Designing a minibinder for Wallemia mellicola thioredoxin

The surface this binder covers on Wallemia mellicola thioredoxin is mostly helical. It runs from the active-site motif along the helix that follows, and takes in a neighbouring loop and the start of the last helix.

The target sequence is: MTEIVHVKDLEQFKTLVGSSKPTIVKAEAEWCGPCKMIAPIVKKLADATPQVQFISFDVDEASDIAEALSIRSMPTFFLYKSGEKIDQFSGATPPQVQAFVKKAAELVQ

The starting binder, 77 residues long, is: RSREMRRLLRMFRRKAEEVEEIKERFLDPEVQEQIDAFFAIKEYVRRTDEDDEEFLEELEEAVDENMREFLRELRAR

The two are predicted to dock like this:
């Protein structure tokens, strides 16, 4: 039962993505229909992949995080490890998210 | 209810042309992207058979009024 941590604070964000554990970040918004539709898939993948940390933030709640990451479309997913951004993509289909999670899991040592 | 969502996911298998016609009537690009995401999830469920009750309940919560309006129009055809 992997919990997706909802982040509102840029300093908390920096701490979490600094983990040696691969971290997937989902940028979302309340007005984003595609963000809502993919959320159950993201949760299912998170539950199946406890070796990967999952966090999310709302671009309207955490505008400082959104600005720091230059969010232009939603949802956007980022892959971090040890504070370094490894990859990102924008999209909301199960195959895209599954592939991204697989990539993150492959970074686990 | 979860039974209704399960029916909706199965019912639209053969309506691809009608989906595109109705989708184009929703001018908001975000709504069109939401519709695309819904059908990608339908394909995911078809492929994996992952339609347990908890998953379907979360999916129902993700469906908003725009998506419900789209589905109503599709069912009417």
């Amino acid at each position: 039962m992997t919990e997706i941590v909802h982040v509102k604070d840029l300093e908390q964000f920096k701490t979490l993505v600094g983990s040696s554990k691969p971290t997937i970040v989902k940028a979302e918004a309340e007005w984003c229909g595609p963000c809502k539709m993919i959320a159950p898939i993201v949760k299912k993948l998170a539950d199946a992949t406890p070796q990967v940390q999952f966090i999310s933030f709302d671009v309207d709640e955490a505008s400082d995080i959104a600005e720091a990451l230059s969010i232009r479309s939603m949802p956007t997913f980022f892959l971090y490890k040890s504070g370094e951004k490894i990859d990102q993509f924008s999209g909301a289909t199960p195959p895209q998210v599954q592939a991204f999670v697989k990539k993150a899991a492959e970074l686990v040592q | 209810r979860s039974r209704e969502m399960r029916r909706l996911l199965r019912m639209f298998r053969r309506k691809a042309e009608e989906v595109e016609e109705i989708k184009e009537r929703f001018l908001d690009p975000e709504v069109q992207e939401q519709i695309d995401a819904f059908f990608a999830i339908k394909e995911y469920v078809r492929r994996t058979d992952e339609d347990d009750e908890e998953f379907l309940e979360e999916l129902e919560e993700a469906v908003d009024e725009n998506m419900r309006e789209f589905l109503r129009e599709l069912r009417a055809r």

All structures and effects on binding described here are computed predictions, not laboratory measurements. At the outset, the model cannot place the binder on the target with any certainty.

1. Following the replacement of valine 63 with phenylalanine, predicted binding is reduced relative to the starting design. The position is in the binder's third helix. Neither version settles into a reliable placement, so there are no contacts to explain why the larger, aromatic side chain does worse. Val63 stays.

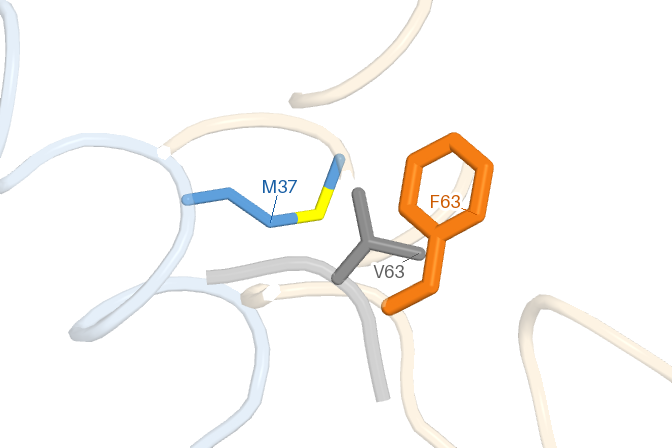
Valine 63 to phenylalanine, with the old side chain in gray, the new one in orange and the target's Met37 in blue. Throughout, dashed lines are the polar contacts of just the one model drawn; the discussion ignores those that don't recur across predictions.

2. If threonine 48 is changed to asparagine, binding is predicted to improve. The binder now takes up a definite position on the target, although Asn48, in the loop between its second and third helices, makes no lasting contact there. Asparagine tolerates backbone angles that suit threonine poorly, so it may help the loop turn. This becomes the best design so far.

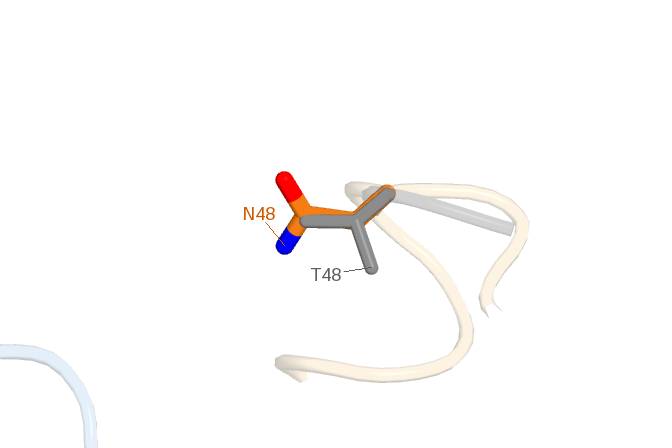
Threonine 48 to asparagine, with no target residue near enough to show.

3. Introducing asparagine 66 to glutamine is expected to lower binding. Asn66, in the third helix, has no persistent partner on the target at this stage, yet lengthening it by a methylene group leaves the whole binder's placement uncertain. The contacts do not say why, and Asn66 is kept.

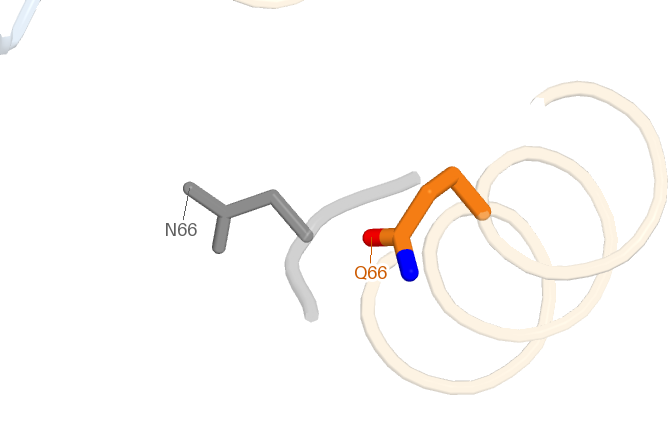
Asparagine 66 to glutamine, overlaid on the earlier design's pose, with no target residue in range.

4. For the glutamine 34 to aspartate variant, predicted affinity falls relative to the best design so far. Gln34, in the second helix, lies against the target's Gly33, Pro34 and Met37; with aspartate, no dependable arrangement emerges. A short, charged side chain plausibly suits this nonpolar patch less well. The replacement is dropped.

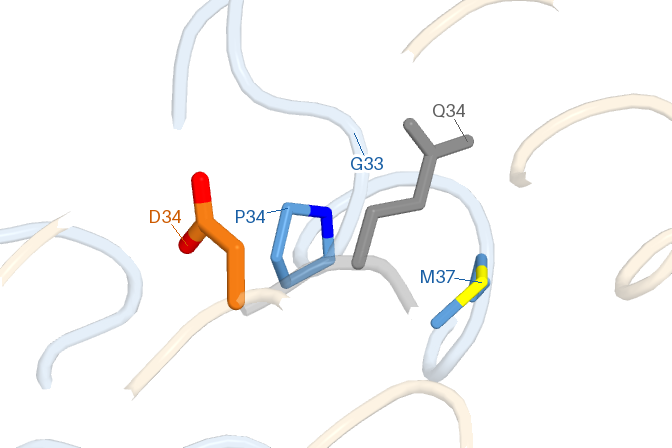
Glutamine 34 to aspartate, beside the target's Gly33, Pro34 and Met37.

5. In this model, glutamate 33 to alanine together with tyrosine 44 to tryptophan appears to leave the binder far better at binding. Both are in the second helix. Trp44 keeps the tyrosine's contacts with the target's Ile41, Pro94 and Gln98, reaches Pro95 and adds a hydrogen bond to Gln98, as its broader ring and indole NH allow. Ala33 only grazes the target's Pro34, where the glutamate rested. Binder Ala37, Ile41 and Leu59 gain contacts with target Pro34, Ile38 and Ile41 respectively, while binder Gln34 loosens its hold. Tryptophan is the tempting explanation, but neither replacement is tested alone. Both are carried forward.

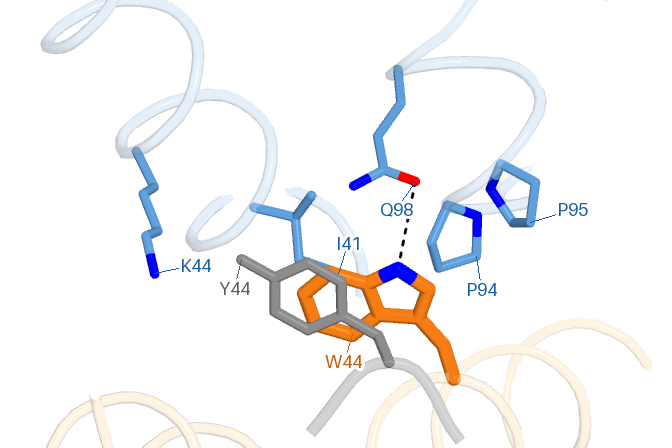
Tyrosine 44 to tryptophan, among the target's Ile41, Lys44, Pro94, Pro95 and Gln98.

6. The pair under evaluation is glutamine 34 to aspartate and asparagine 66 to glutamine, and the result is a far looser predicted binder. Asp34 rests on the target's Pro34, which Gln34 only brushed. Asn66 by now lies against the target's Gly33 and Met37 and hydrogen-bonds to the Gly33 backbone; Gln66 gives up Gly33 for Lys36. Binder Met67 also loses the target's Met37. This trial alone cannot divide the blame, and neither replacement stays.

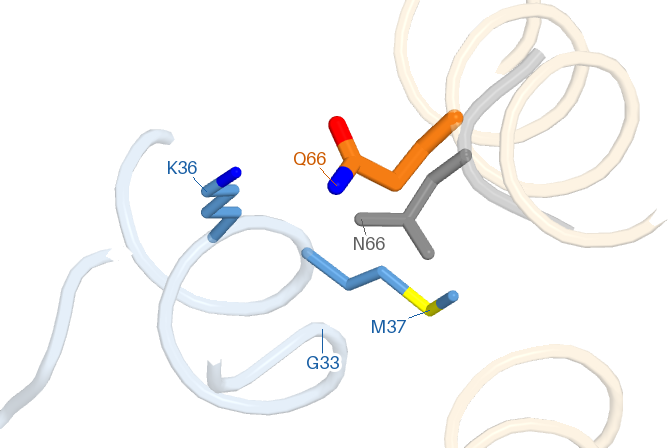
Asparagine 66 to glutamine, near the target's Gly33, Lys36 and Met37.

7. Following asparagine 66 to glutamine on its own, modelled binding is reduced. The side chain again moves from the target's Gly33 to Lys36, this time hydrogen-bonding to the backbone of Met37. Binder Gln34 gains target Gly33 and Met37, and binder Ala40 gains target Thr93, without making up the difference. The loss is smaller than with the pair, suggesting that Asp34 does harm of its own. Asn66 remains.

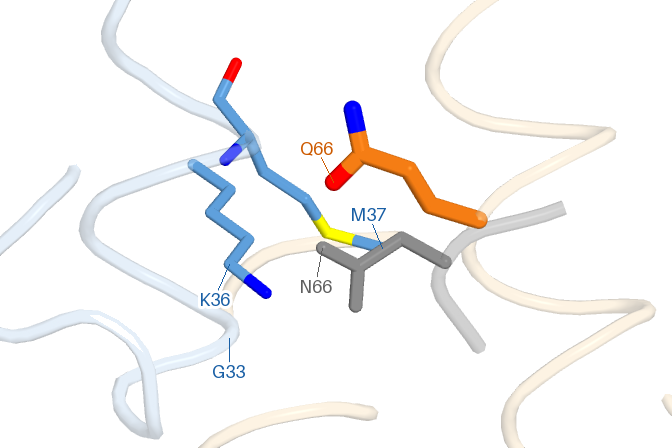
Asparagine 66 to glutamine, with the target's Gly33, Lys36 and Met37 alongside.

8. If alanine 40 is changed to tyrosine, the prediction is that binding is severely compromised. Ala40, in the second helix, just skims the target's Ala92 and Pro94, and with tyrosine the model loses track of where the binder sits. There is probably too little room for a ring where the helix passes this close. Alanine is retained.

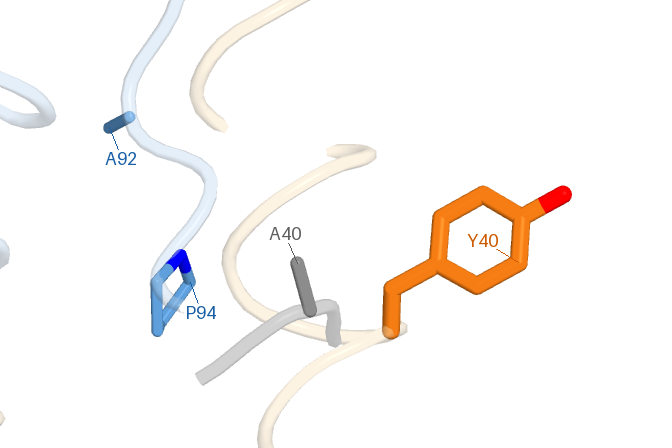
Alanine 40 to tyrosine, overlaid on the earlier design's pose beside the target's Ala92 and Pro94.

9. Introducing isoleucine 41 to threonine with valine 63 to isoleucine sharply lowers predicted binding. The binder's Ile41, in the second helix, nestles among the target's Met37, Ile38 and Pro94, while Val63 meets that same methionine from the third. The variant has no trustworthy placement. Threonine may put a hydroxyl into a greasy cluster, or the extra carbon at 63 may crowd it; the effects cannot be separated. Both are discarded.

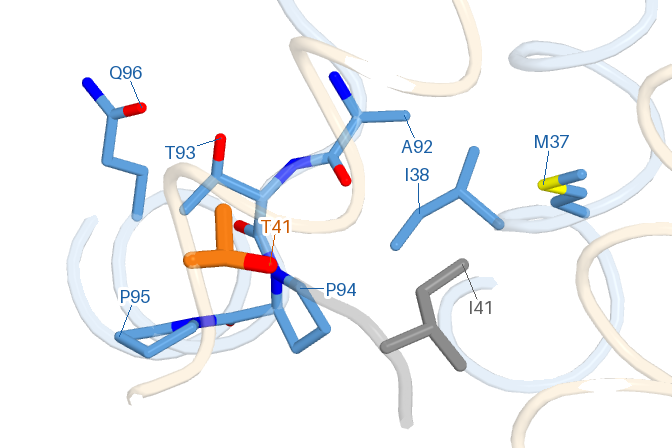
Isoleucine 41 to threonine, overlaid on the earlier design's pose, with target residues including Met37, Ile38 and Pro94.

10. For the valine 19 to methionine variant, computed affinity rises greatly. Neither side chain, in the first helix, keeps any contact with the target. Elsewhere, binder Glu50 and Glu58 form salt bridges with target Lys44 and Lys43 respectively. Binder Phe38 leaves target Met37, Trp44 leaves target Pro95, and Asn66 loses its hydrogen bond to target Gly33. The effect looks indirect: methionine may adjust how the helices sit together, bringing the acidic residues toward the lysines. Met19 joins the best design so far.

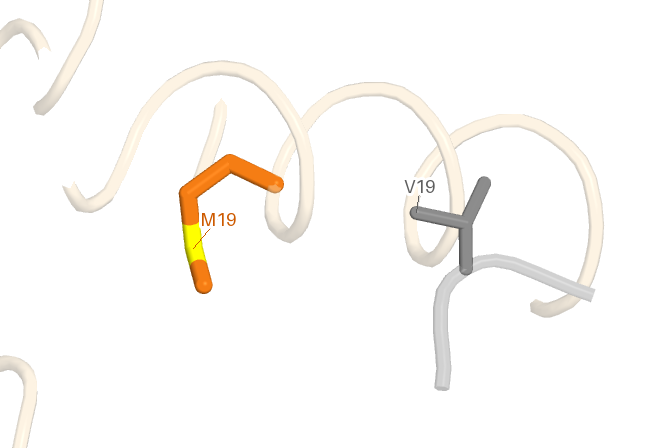
Valine 19 to methionine, with the old binder overlaid on the new pose and no target residue in range.

11. In this model, alanine 37 to leucine plus leucine 59 to tryptophan appears to make binding far worse. Leu37 extends from the target's Pro34 to Met37 and Ala92. In the third helix, Leu59 sat firmly on the target's Pro40 and Ile41, whereas Trp59 hardly reaches Met37 and Pro40. Binder Val63 and Met67 both lose target Met37, although Phe38 regains it and binder Glu69 pairs with target Lys36. Added bulk at either position may lever the third helix out of place. Neither is kept.

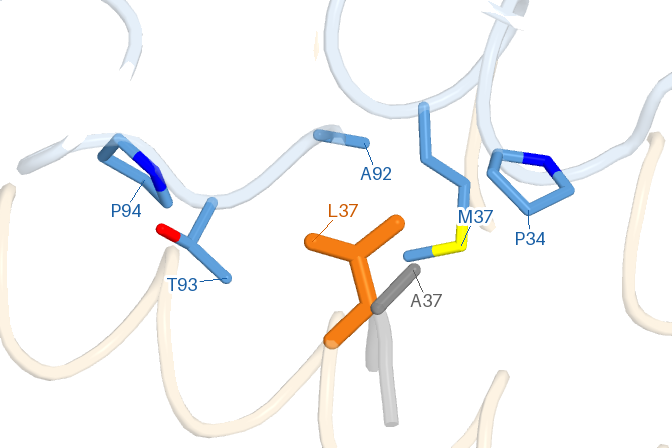
Alanine 37 to leucine, facing the target's Pro34, Met37, Ala92, Thr93 and Pro94.

12. Under evaluation next is asparagine 66 to glutamine, now alongside Met19, and the predicted result is a far looser binder. Gln66 trades the target's Gly33 for Lys36 and hydrogen-bonds to the Met37 backbone. Binder Phe38 and Ala40 gain contacts, but binder Ile41 parts from target Ile41, and Glu50 loses its salt bridge to target Lys44. Asn66 has no hydrogen bond to the target to lose here, so the preference more likely reflects its shorter length. It stays.

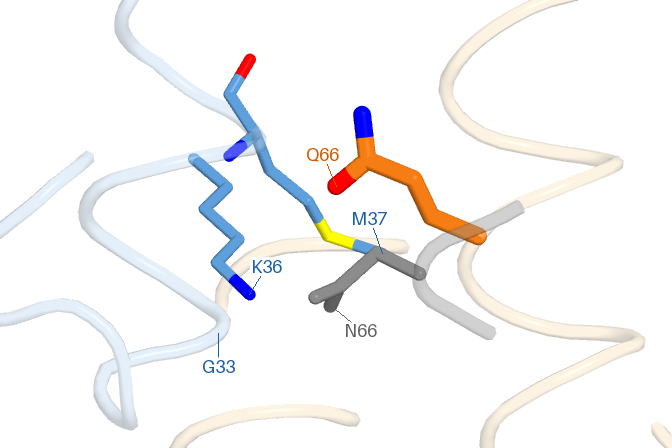
Asparagine 66 to glutamine, shown with the target's Gly33, Lys36 and Met37.

13. Following phenylalanine 26 to histidine and glutamine 34 to asparagine, predicted binding is essentially unaltered. Position 26 is in a loop and does not engage the target with either residue. At 34, contact shifts from the target's Gly33 to Pro34. Since asparagine is about the size of aspartate, this hints that charge is the trouble with Asp34, though the surrounding sequences differ. The best design so far is unchanged.

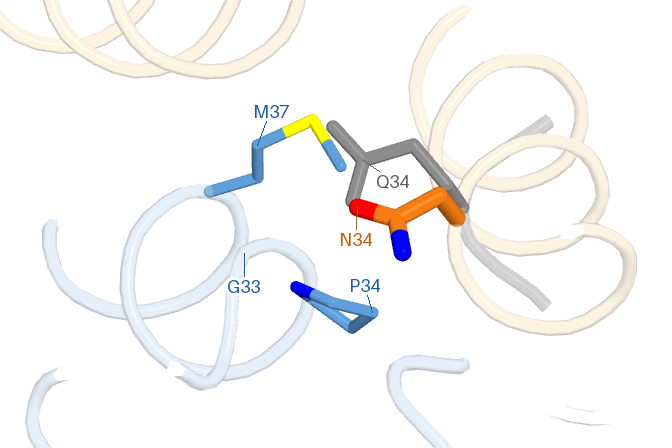
Glutamine 34 to asparagine, next to the target's Gly33, Pro34 and Met37.

14. If glutamine 34 to isoleucine and tryptophan 44 to asparagine are made together, binding is expected to suffer badly. Gln34 touches the target's Gly33, while Trp44 covers its Ile41 and Pro94 and hydrogen-bonds to Gln98. The variant cannot be positioned reliably. Losing the large ring is a plausible cause, but Ile34 may contribute too. Both are left behind.

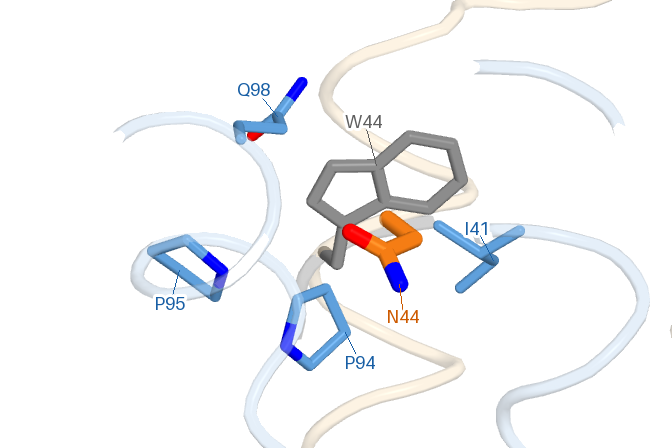
Tryptophan 44 to asparagine, overlaid on the earlier design's pose by the target's Ile41, Pro94, Pro95 and Gln98.

15. Introducing alanine 37 to glycine greatly lowers modelled binding. Alanine sits against the target's Pro34; glycine loses that contact and merely brushes the target's Met37. New contacts from binder Ala40 to target Thr93 and from binder Glu69 to target Lys36 do not compensate. Removing the methyl group probably leaves a gap and makes the second helix less stable. Ala37 is kept.

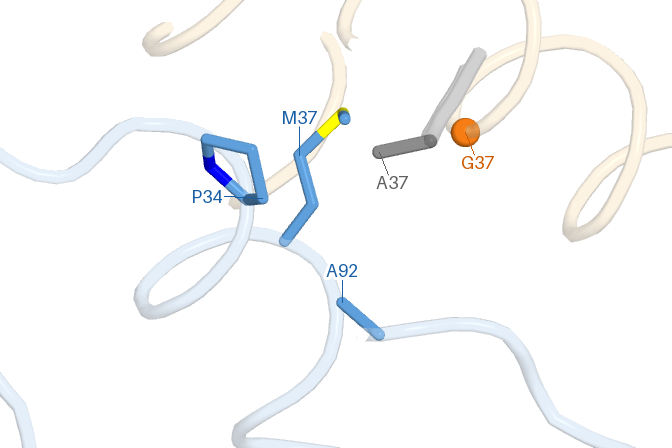
Alanine 37 to glycine, opposite the target's Pro34, Met37 and Ala92.

16. For the glutamate 57 to arginine variant, predicted affinity stays about level. Neither residue at this third-helix position holds on to the target, which probably explains why even a charge reversal is tolerated. The replacement is not adopted.

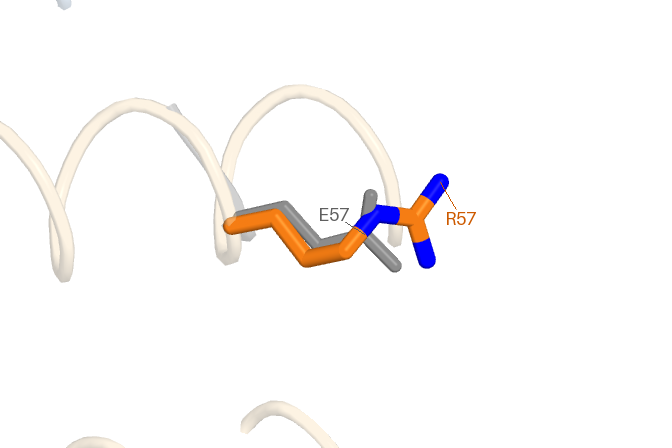
Glutamate 57 to arginine, with no target residue close enough to draw.

17. In this model, arginine 46 to glutamate appears to leave the binder far worse at binding. This second-helix position has no regular target contact before or after, yet the interface shifts. Binder Ile41, Leu59 and Val63 lose target Pro94, Ile41 and Met37 respectively, while binder Ala37 and Phe38 pick up Met37 and binder Glu30 hydrogen-bonds to the target's Gly33 backbone. Arginine may help hold this acidic part of the binder in shape, though the target contacts cannot establish that. Arg46 stays.

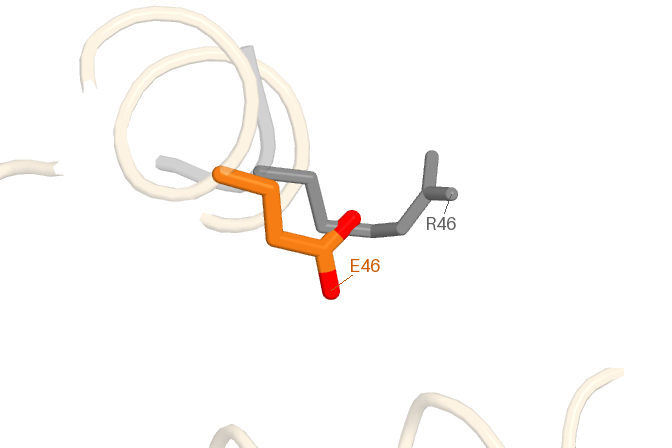
Arginine 46 to glutamate, with no target residue near enough to appear.

18. The replacement under evaluation is glutamate 58 to aspartate, and it gives a far looser predicted binder. Glu58 reaches from the third helix to form a salt bridge with the target's Lys43. Aspartate has the same charge but makes no stable contact, presumably because it is too short. Binder Ala62 also leaves target Pro40, while Phe38 regains target Met37 and Asn66 its hydrogen bond to target Gly33. Glu58 is retained.

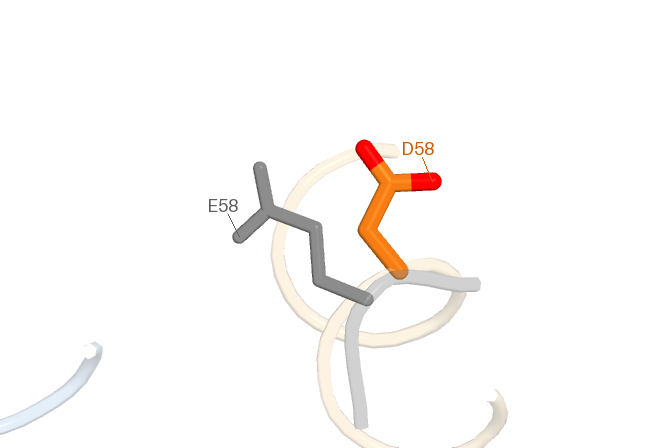
Glutamate 58 to aspartate, with the old binder overlaid on the new pose and no target residue drawn.

The best design overall carries valine 19 to methionine, glutamate 33 to alanine, tyrosine 44 to tryptophan and threonine 48 to asparagine. It is predicted to bind far better than the start, and its interface is modelled with confidence.

Its sequence is: RSREMRRLLRMFRRKAEEMEEIKERFLDPEVQAQIDAFFAIKEWVRRNDEDDEEFLEELEEAVDENMREFLRELRAR

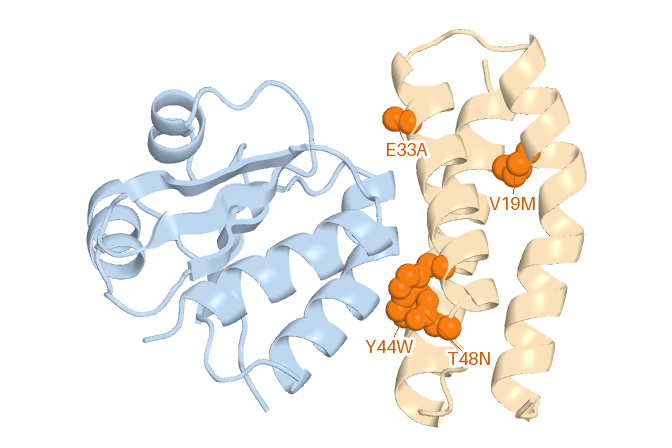
The whole final complex, with the target in pale blue, the binder in pale orange and side chains that differ from the start as orange spheres.

Against this target, the predictions favor a closely fitted nonpolar face built from two helices. Binder Ile41 sits among the target's Met37, Ile38, Ile41 and Pro94, and binder Val63 and Met67 close around Met37. Binder Phe55 and Leu59 cover the target's Pro40 and Ile41, with Ala62 also on Pro40. At binder position 44, the favored designs have a large aromatic residue that hydrogen-bonds to target Gln98. They keep alanine at 37 and 40, asparagine at 66 and a neutral amide at 34.

At the edge, the predictions favor acidic side chains that can reach the target's lysines: Glu58 for Lys43, and Glu50 and Asp52 for Lys44. Binder Met19, Arg46 and Asn48 are preferred too, despite having no direct hold on the target. The changes they disfavor are a ring at 40, glycine at 37, glutamine at 66, aspartate at 34 or 58, and glutamate at 46. Paired replacements also argue, less cleanly, against small polar residues at 41 and 44 and extra bulk at 37 and 59.